# Reading a nanobody interface on nucleoid-associated protein GJW-30_1_04143

An aspartate projects from a helix of the target, the alphaproteobacterial nucleoid-associated protein GJW-30_1_04143, with a glutamate and an isoleucine about a turn away. Nearby lies a loop with consecutive glycines, so the site offers negative charge, nonpolar surface and exposed backbone. The binder is a 124-residue nanobody. All structures here, and every shift in binding up or down, come from computation and have not been checked by experiment.

Target sequence: MNIMDMMKQAAQLKSKMEEMQASLEHIEVSGLAGGGLVTVTLNGKMELKGISVDASLLKPEEKEIVEDLIVAAHADARRKSEAVMAEKTKELTGGLPLPPGFKL

Starting nanobody: QVQLVESGGGLVQPGGSLRLSCVASGFTSILSAIKYYGWFRQAPGKEREGLSLIRKASDSITSYSDSVKGRFTISRDNAKNTVYLQMNSLKPEDTAVYYCVAFAMPSGTLKEYWGQGTQVTVSS

This is the structural model for those sequences.
């Protein structure tokens, strides 16, 4: 591989990464807790987009478990969002070297 | 690590009763961190349905889905790390795999430990 080919590959990777970063707001990931009784939705920027709580939990006596399940569903959504981002990064860098200084 | 094992499932006639048991076993640090137990079920071709939840705390509070309220009763024995589901007035639509679950907070975030399920069949 000559120098010109390496520069073309680096430019293509950089462009694809910029496109991914620009699209992060539009990627949504949902985490679940309580067997699905609570769902939390985050976007790729980790912004909270929504919370869904099953109606069976909407009672004063269920306050504590609802709060616990929201926290757990949020943790699940974060793990899934991080996994999606890792998968997309792997797809972008598969078979190509990373540019200098582009390390996480 | 914690394992939940259900028992008490089987074949029963409509109008009959069954009592399910679920024993949680494993690391004491996780068992002592259990905050809630629950029962869920899943019928063929349907989504999993939450049936009942119970707190482990001494002033335990229970809740029931409308589909089982008045017919099913959740209880627990904290000394044995066991949760029960008494099912009365069983109907064919109660046919499903029944799962117990423990919700524990050993490290600051609630974690879920699910059993493998026990089959309940209500048929004449």
């Amino acid at each position: 591989m000559n120098i010109m080919d390496m520069m073309k590959q680096a430019a293509q990777l950089k462009s694809k990464m910029e496109e991914m970063q620009a699209s992060l707001e539009h990627i949504e990931v949902s985490g679940l807790a309580g067997g699905g009784l609570v769902t939390v939705t985050l976007n790729g920027k980790m912004e909270l987009k929504g919370i869904s709580v099953d109606a069976s939990l909407l009672k004063p006596e269920e306050k504590e478990i609802v709060e616990d399940l929201i926290v757990a569903a949020h943790a699940d959504a974060r793990r899934k969002s991080e996994a999606v981002m890792a998968e997309k990064t792997k797809e972008l860098t598969g078979g190509l070297p990373l540019p200098p200084g582009f390390k996480l | 690590q914690v394992q939940l094992v259900e028992s008490g499932g089987g074949l029963v006639q409509p109008g009959g009763s069954l009592r399910l048991s679920c024993v949680a076993s494993g690391f004491t640090s996780i068992l002592s961190a259990i905050k809630y137990y629950g029962w869920f079920r899943q019928a063929p071709g349907k989504e999993r349905e939450g049936l009942s939840l119970i707190r482990k705390a001494s002033d335990s509070i229970t809740s029931y889905s409308d589909s089982v309220k008045g017919r099913f009763t959740i209880s627990r024995d904290n000394a044995k790390n066991t949760v029960y589901l008494q099912m009365n007035s069983l109907k064919p639509e109660d046919t499903a795999v029944y799962y117990c679950v423990a919700f524990a907070m050993p490290s600051g975030t609630l974690k879920e430990y699910w059993g493998q399920g026990t089959q309940v069949t209500v048929s004449s």

Numbering runs sequentially along each chain, with no antibody scheme. The aspartate is target Asp68, which meets binder Lys35, Tyr36, Met105 and Leu110 in the starting model. Binder Phe40, Phe103, Glu112 and Trp114 surround target Gly34 and Gly35. Each variant is built on, and compared with, the current lead, initially the starting nanobody.

## CDR1 and the acidic helix

Binder Tyr36 to Val in CDR1, with Leu53 to Trp in CDR2, is predicted to impair binding severely. In the lead, Tyr36 lies against target Ile65 and Asp68, hydrogen bonding to Asp68 and the Ile65 backbone, while Leu53 also touches target Ile65. The variant cannot be placed reliably. Valine may be too short and tryptophan too bulky, but their effects cannot be separated.

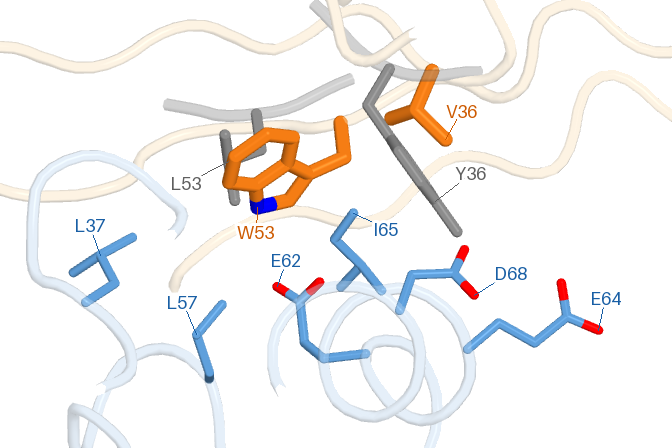
Binder Tyr36 to Val and Leu53 to Trp near target Leu37, Ile65 and Asp68, with old side chains gray, new ones orange and target residues blue. Only one of the repeated predictions is pictured each time, with dashes for its possible hydrogen bonds; the text follows the consensus of the predictions, so the two can differ.

Binder Tyr36 to Trp, on its own, gives a predicted loss. No dependable binding mode emerges. Tryptophan is still aromatic, but its larger ring system lacks the hydroxyl and probably cannot reproduce tyrosine's fit against target Ile65 and Asp68.

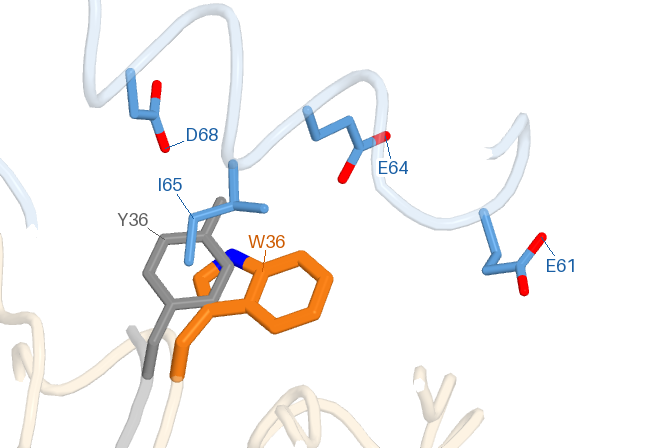
Binder Tyr36 to Trp beside target Glu61, Glu64, Ile65 and Asp68.

With binder Lys35 to Gly and Tyr36 to Val, the modelled interface deteriorates sharply. The lead's Lys35 forms salt bridges with target Glu64 and Asp68, so this pair removes both a complementary charge and the neighbouring ring. The resulting pose is uncertain, plausibly because CDR1 has little left to offer the helix.

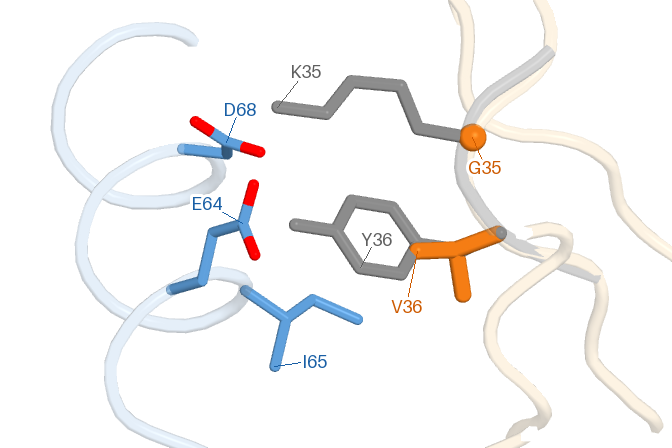
Binder Lys35 to Gly and Tyr36 to Val, laid onto the earlier pose, with target Glu64, Ile65 and Asp68.

## CDR3 and its partners across the interface

Binder Ala104 to Pro and Thr109 to Val, both in CDR3, are predicted to improve binding, and the variant becomes the current lead. Position 104 has no persistent target contact before or after. Thr109 only grazes target Ala72 and Ala75, and Val109 has no steady partner here.

The nanobody shifts, bringing its Ile61 onto target Ile65 and its Ser63 onto target Glu62, though its Asp59 approaches the like-charged target Glu64. Binder Lys35 loses target Glu64, Tyr36 loses its backbone hydrogen bond, and Phe40 leaves target Gly34. These trades do not clearly explain the gain; a change in loop shape is one possibility.

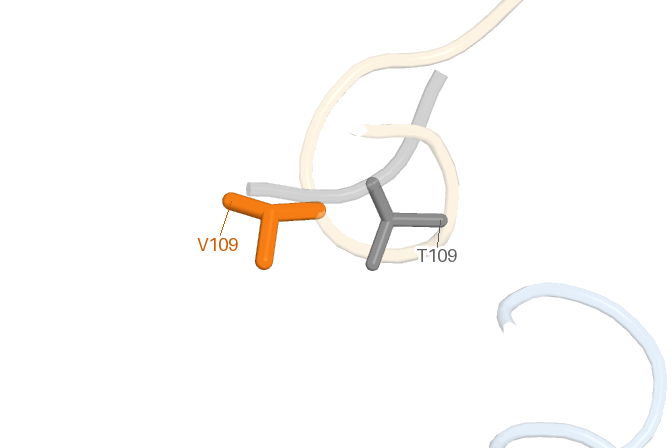
Binder Thr109 to Val, with the old binder laid onto the new pose and no target residue close enough to draw.

Combining binder Lys35 to Tyr with Phe103 to Ser brings a large predicted loss. In the lead, Lys35 pairs with target Asp68 and Phe103 covers target Gly34; the variant has no trustworthy pose. Lost charge, lost packing or both could be responsible.

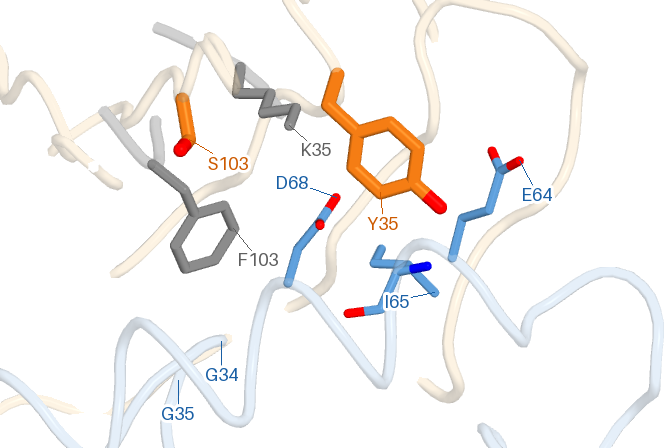
Binder Lys35 to Tyr and Phe103 to Ser with target Gly34, Gly35, Glu64, Ile65 and Asp68.

Binder Tyr36 to Lys plus Gly108 to Met is predicted to impair binding greatly. Tyr36 gives up its packing on target Ile65 and Asp68 and its hydrogen bond, while Gly108 only skims target Ala75, Asp76 and Arg79 in the lead. Lysine could in principle pair with target Asp68, but no reliable complex forms in the model. Charge may be a poor substitute for the ring, or methionine may disturb CDR3.

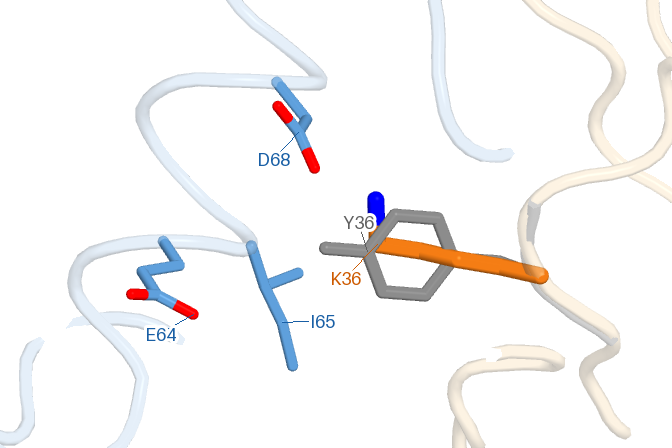
Binder Tyr36 to Lys, laid onto the earlier pose, beside target Glu64, Ile65 and Asp68.

Binder Pro106 to Leu yields a predicted gain and is carried forward. Neither residue holds a steady target contact, yet the pose moves again. Binder Lys35 regains target Glu64, Phe40 returns to target Gly34, and Leu53 settles on target Ile65. Binder Asp59 also withdraws from target Glu64. In exchange, binder Ile61 leaves target Ile65 and binder Asp66 loses a salt bridge to target Lys59. The effect looks indirect, perhaps because removing proline lets CDR3 seat differently.

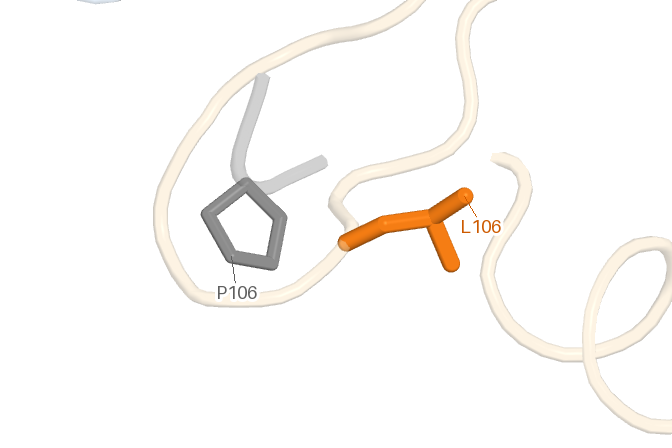
Binder Pro106 to Leu, with the old binder laid onto the new pose and no target residue within drawing range.

The modelled interface deteriorates with binder Lys35 to Arg and Leu110 to His. Arginine keeps the salt bridge to target Asp68 but not the one to Glu64. Histidine rests on target Ala72 and Asp76, leaving leucine's nonpolar partner, target Leu69. Binder Phe40 and Leu53 also lose the contacts they had just recovered. Either mutation could be what unsettles the fit.

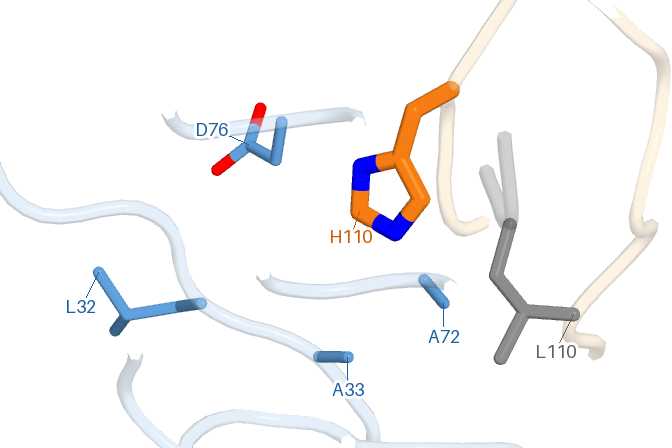
Binder Leu110 to His, with the old binder laid onto the new pose, near target Leu32, Ala33, Ala72 and Asp76.

## CDR2, CDR3 and the target's acidic side chains

Binder Ile61 to Pro leaves predicted binding about the same, so the lead stands. Isoleucine touches target Glu61, whereas proline has no lasting contact. Binder Arg55 gains a salt bridge and Ser63 a backbone hydrogen bond, both with target Glu62, which may offset the lost packing.

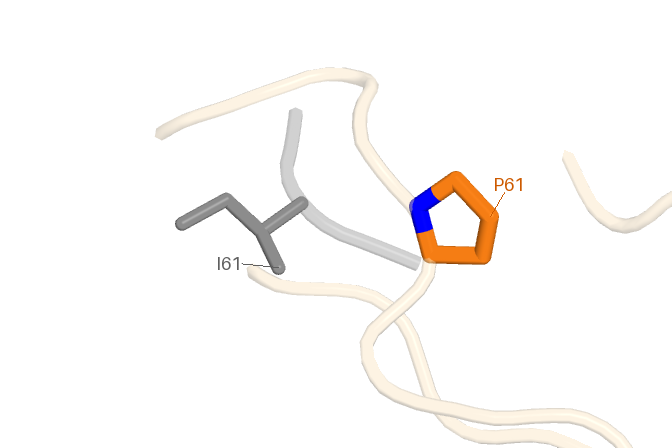
Binder Ile61 to Pro, with the old binder laid onto the new pose and no target residue near enough to show.

Binder Met105 to Lys makes essentially no predicted difference and is not kept. Packing against target Asp68 gives way to a salt bridge, and binder Leu110 now touches that aspartate too. Burying a charge costs hydration, and binder Lys35 already pairs with this acid, which may be why the new bridge adds little.

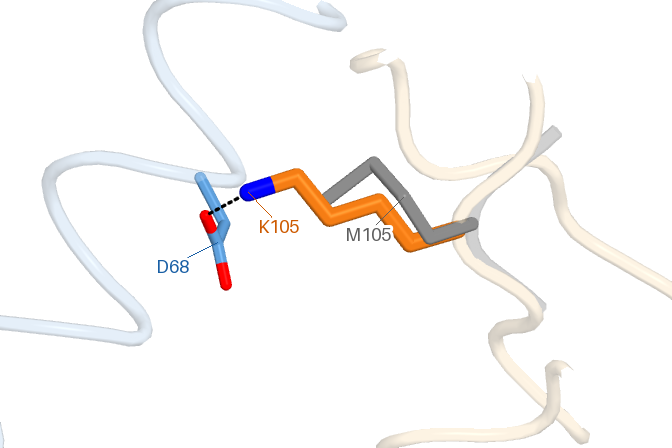
Binder Met105 to Lys next to target Asp68.

## The glycine loop and the neighbouring helix

A large predicted loss follows binder Arg55 to Gln with Glu112 to Ala. In the lead, Arg55 bridges to target Glu64 and hydrogen bonds to the backbone of target Glu61, while CDR3's Glu112 bonds to the backbone of target Gly34 and Gly35. The variant's placement is unreliable, and with separate polar anchors altered together, neither can take the blame alone.

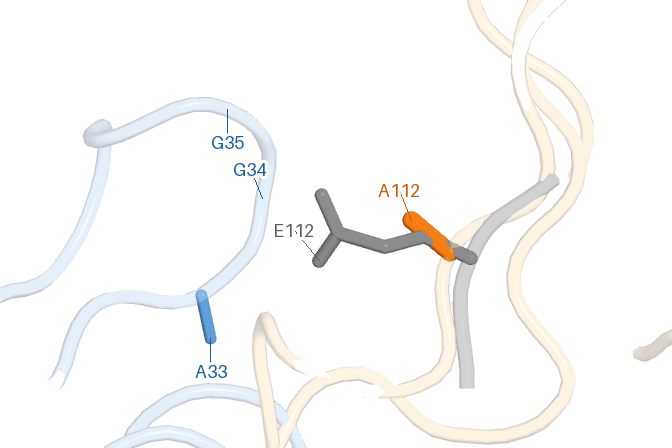
Binder Glu112 to Ala, laid onto the earlier pose, with target Ala33, Gly34 and Gly35.

Binder Glu112 to Asp alone is predicted to impair binding heavily. The charge is unchanged, but the shorter side chain merely brushes target Gly34 and Gly35, without the backbone hydrogen bonds. The pose shifts, separating binder Lys35 from target Glu64, Phe40 from target Gly34 and Leu53 from target Ile65. The likely lesson is reach: the carboxylate needs glutamate's extra methylene to meet the loop's amides.

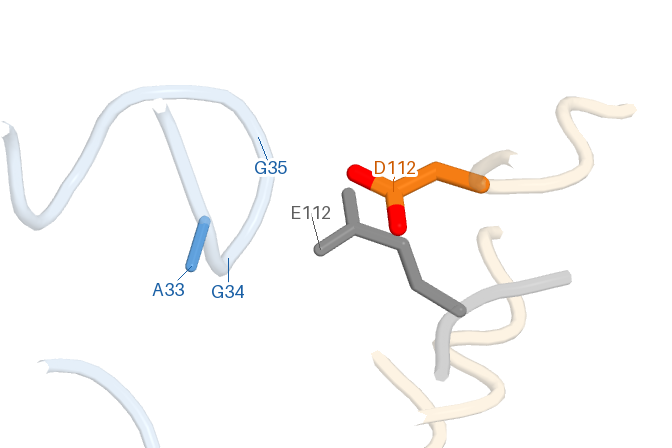
Binder Glu112 to Asp beside target Ala33, Gly34 and Gly35.

For binder Thr28 to Ile with Phe103 to Leu, the prediction is a loss. Position 28, in CDR1, has no steady contact in either form. Leu103 scarcely reaches target Gly34, which phenylalanine covers, and binder Lys35 and Leu53 again let go of target Glu64 and Ile65, respectively. Poorer coverage of the glycine is a reasonable suspect, though it is not tested alone.

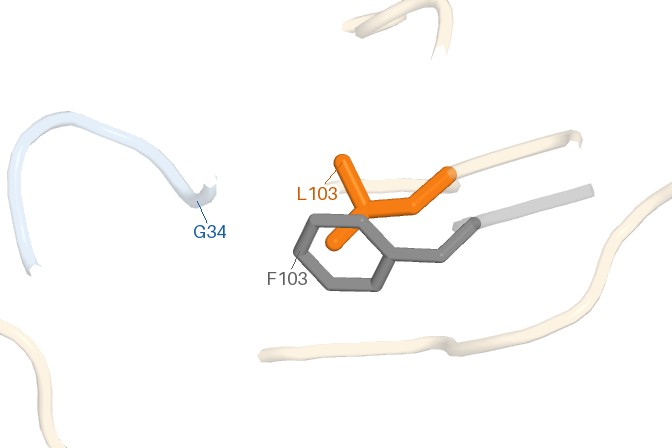
Binder Phe103 to Leu at target Gly34.

With binder Tyr36 to Phe, the modelled interface deteriorates drastically. Only the hydroxyl is removed, and with it the side chain's ability to hydrogen bond to target Asp68, yet no convincing pose remains. Together with the tryptophan result, this suggests that the position needs both a ring against target Ile65 and a precisely placed donor.

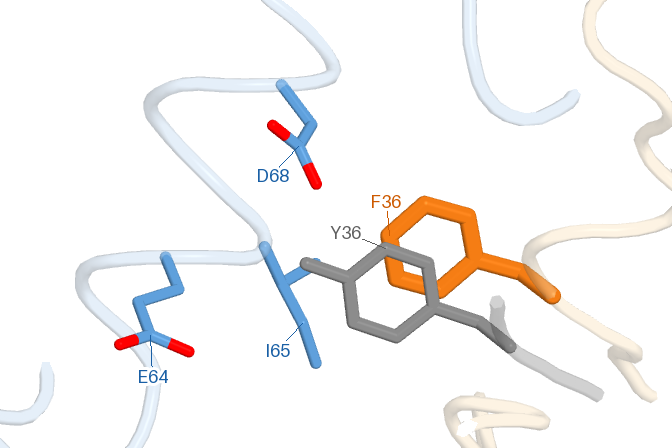
Binder Tyr36 to Phe with target Glu64, Ile65 and Asp68.

Binder Ile61 to Pro with Phe103 to Met is predicted to improve binding, and this variant takes over as the current lead. Methionine keeps the packing on target Gly34, while proline trades contact with target Glu61 for a faint touch on Glu62. Binder Leu53 adds target Leu37, and binder Thr62 reaches target Leu57. Binder Arg55 switches its salt bridge from target Glu64 to Glu62, with which binder Ser63 loses a hydrogen bond. Since the proline alone is neutral, the gain probably involves methionine's long, flexible side chain, but it may require both mutations.

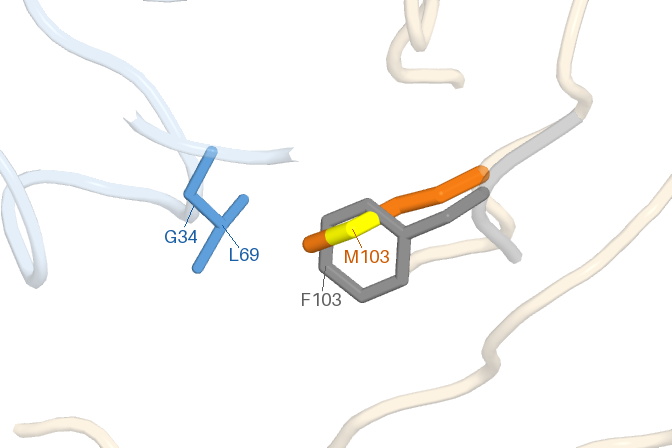
Binder Phe103 to Met near target Gly34 and Leu69.

Binder Met103 to Ser produces a large predicted loss. Methionine lies over target Gly34, and the serine variant cannot be positioned with confidence. A glycine has no side chain to meet the binder halfway, and small, polar serine probably cannot span the gap.

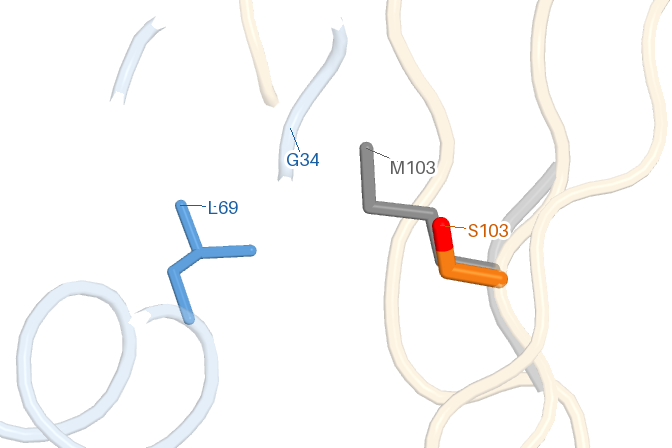
Binder Met103 to Ser near target Gly34 and Leu69.

## The interface as a whole

The best design carries Ile61 to Pro, Phe103 to Met, Ala104 to Pro, Pro106 to Leu and Thr109 to Val. It is predicted to bind far better than the start, with moderate confidence in the modelled interface.

Final nanobody: QVQLVESGGGLVQPGGSLRLSCVASGFTSILSAIKYYGWFRQAPGKEREGLSLIRKASDSPTSYSDSVKGRFTISRDNAKNTVYLQMNSLKPEDTAVYYCVAMPMLSGVLKEYWGQGTQVTVSS

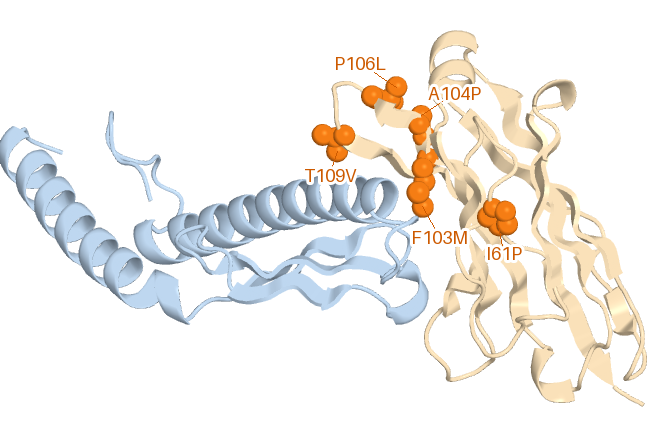
The final complex, with the target pale blue, the binder pale orange and side chains that differ from the start as orange spheres.

At the target helix, the predictions favor tyrosine at binder position 36, packing on target Ile65 and donating a hydrogen bond to Asp68. They also support keeping binder Lys35 and Arg55 opposite the target's acids, although those are only changed alongside other mutations. At the glycine loop, they favor a full-length glutamate at binder position 112 and a sizeable nonpolar side chain at 103, best as methionine in the company of Pro61. Binder Phe40, Leu53, Val109, Leu110 and Trp114 supply the surrounding packing, and CDR3 positions without direct contact, such as 106, appear to influence how it all seats.

The predictions argue against replacing binder Tyr36, even with another aromatic, shortening Glu112, or putting a small polar residue at 103. An extra positive charge facing target Asp68 brings no expected benefit at position 105. In these models, the target rewards side chains whose length and hydrogen-bonding groups match it closely.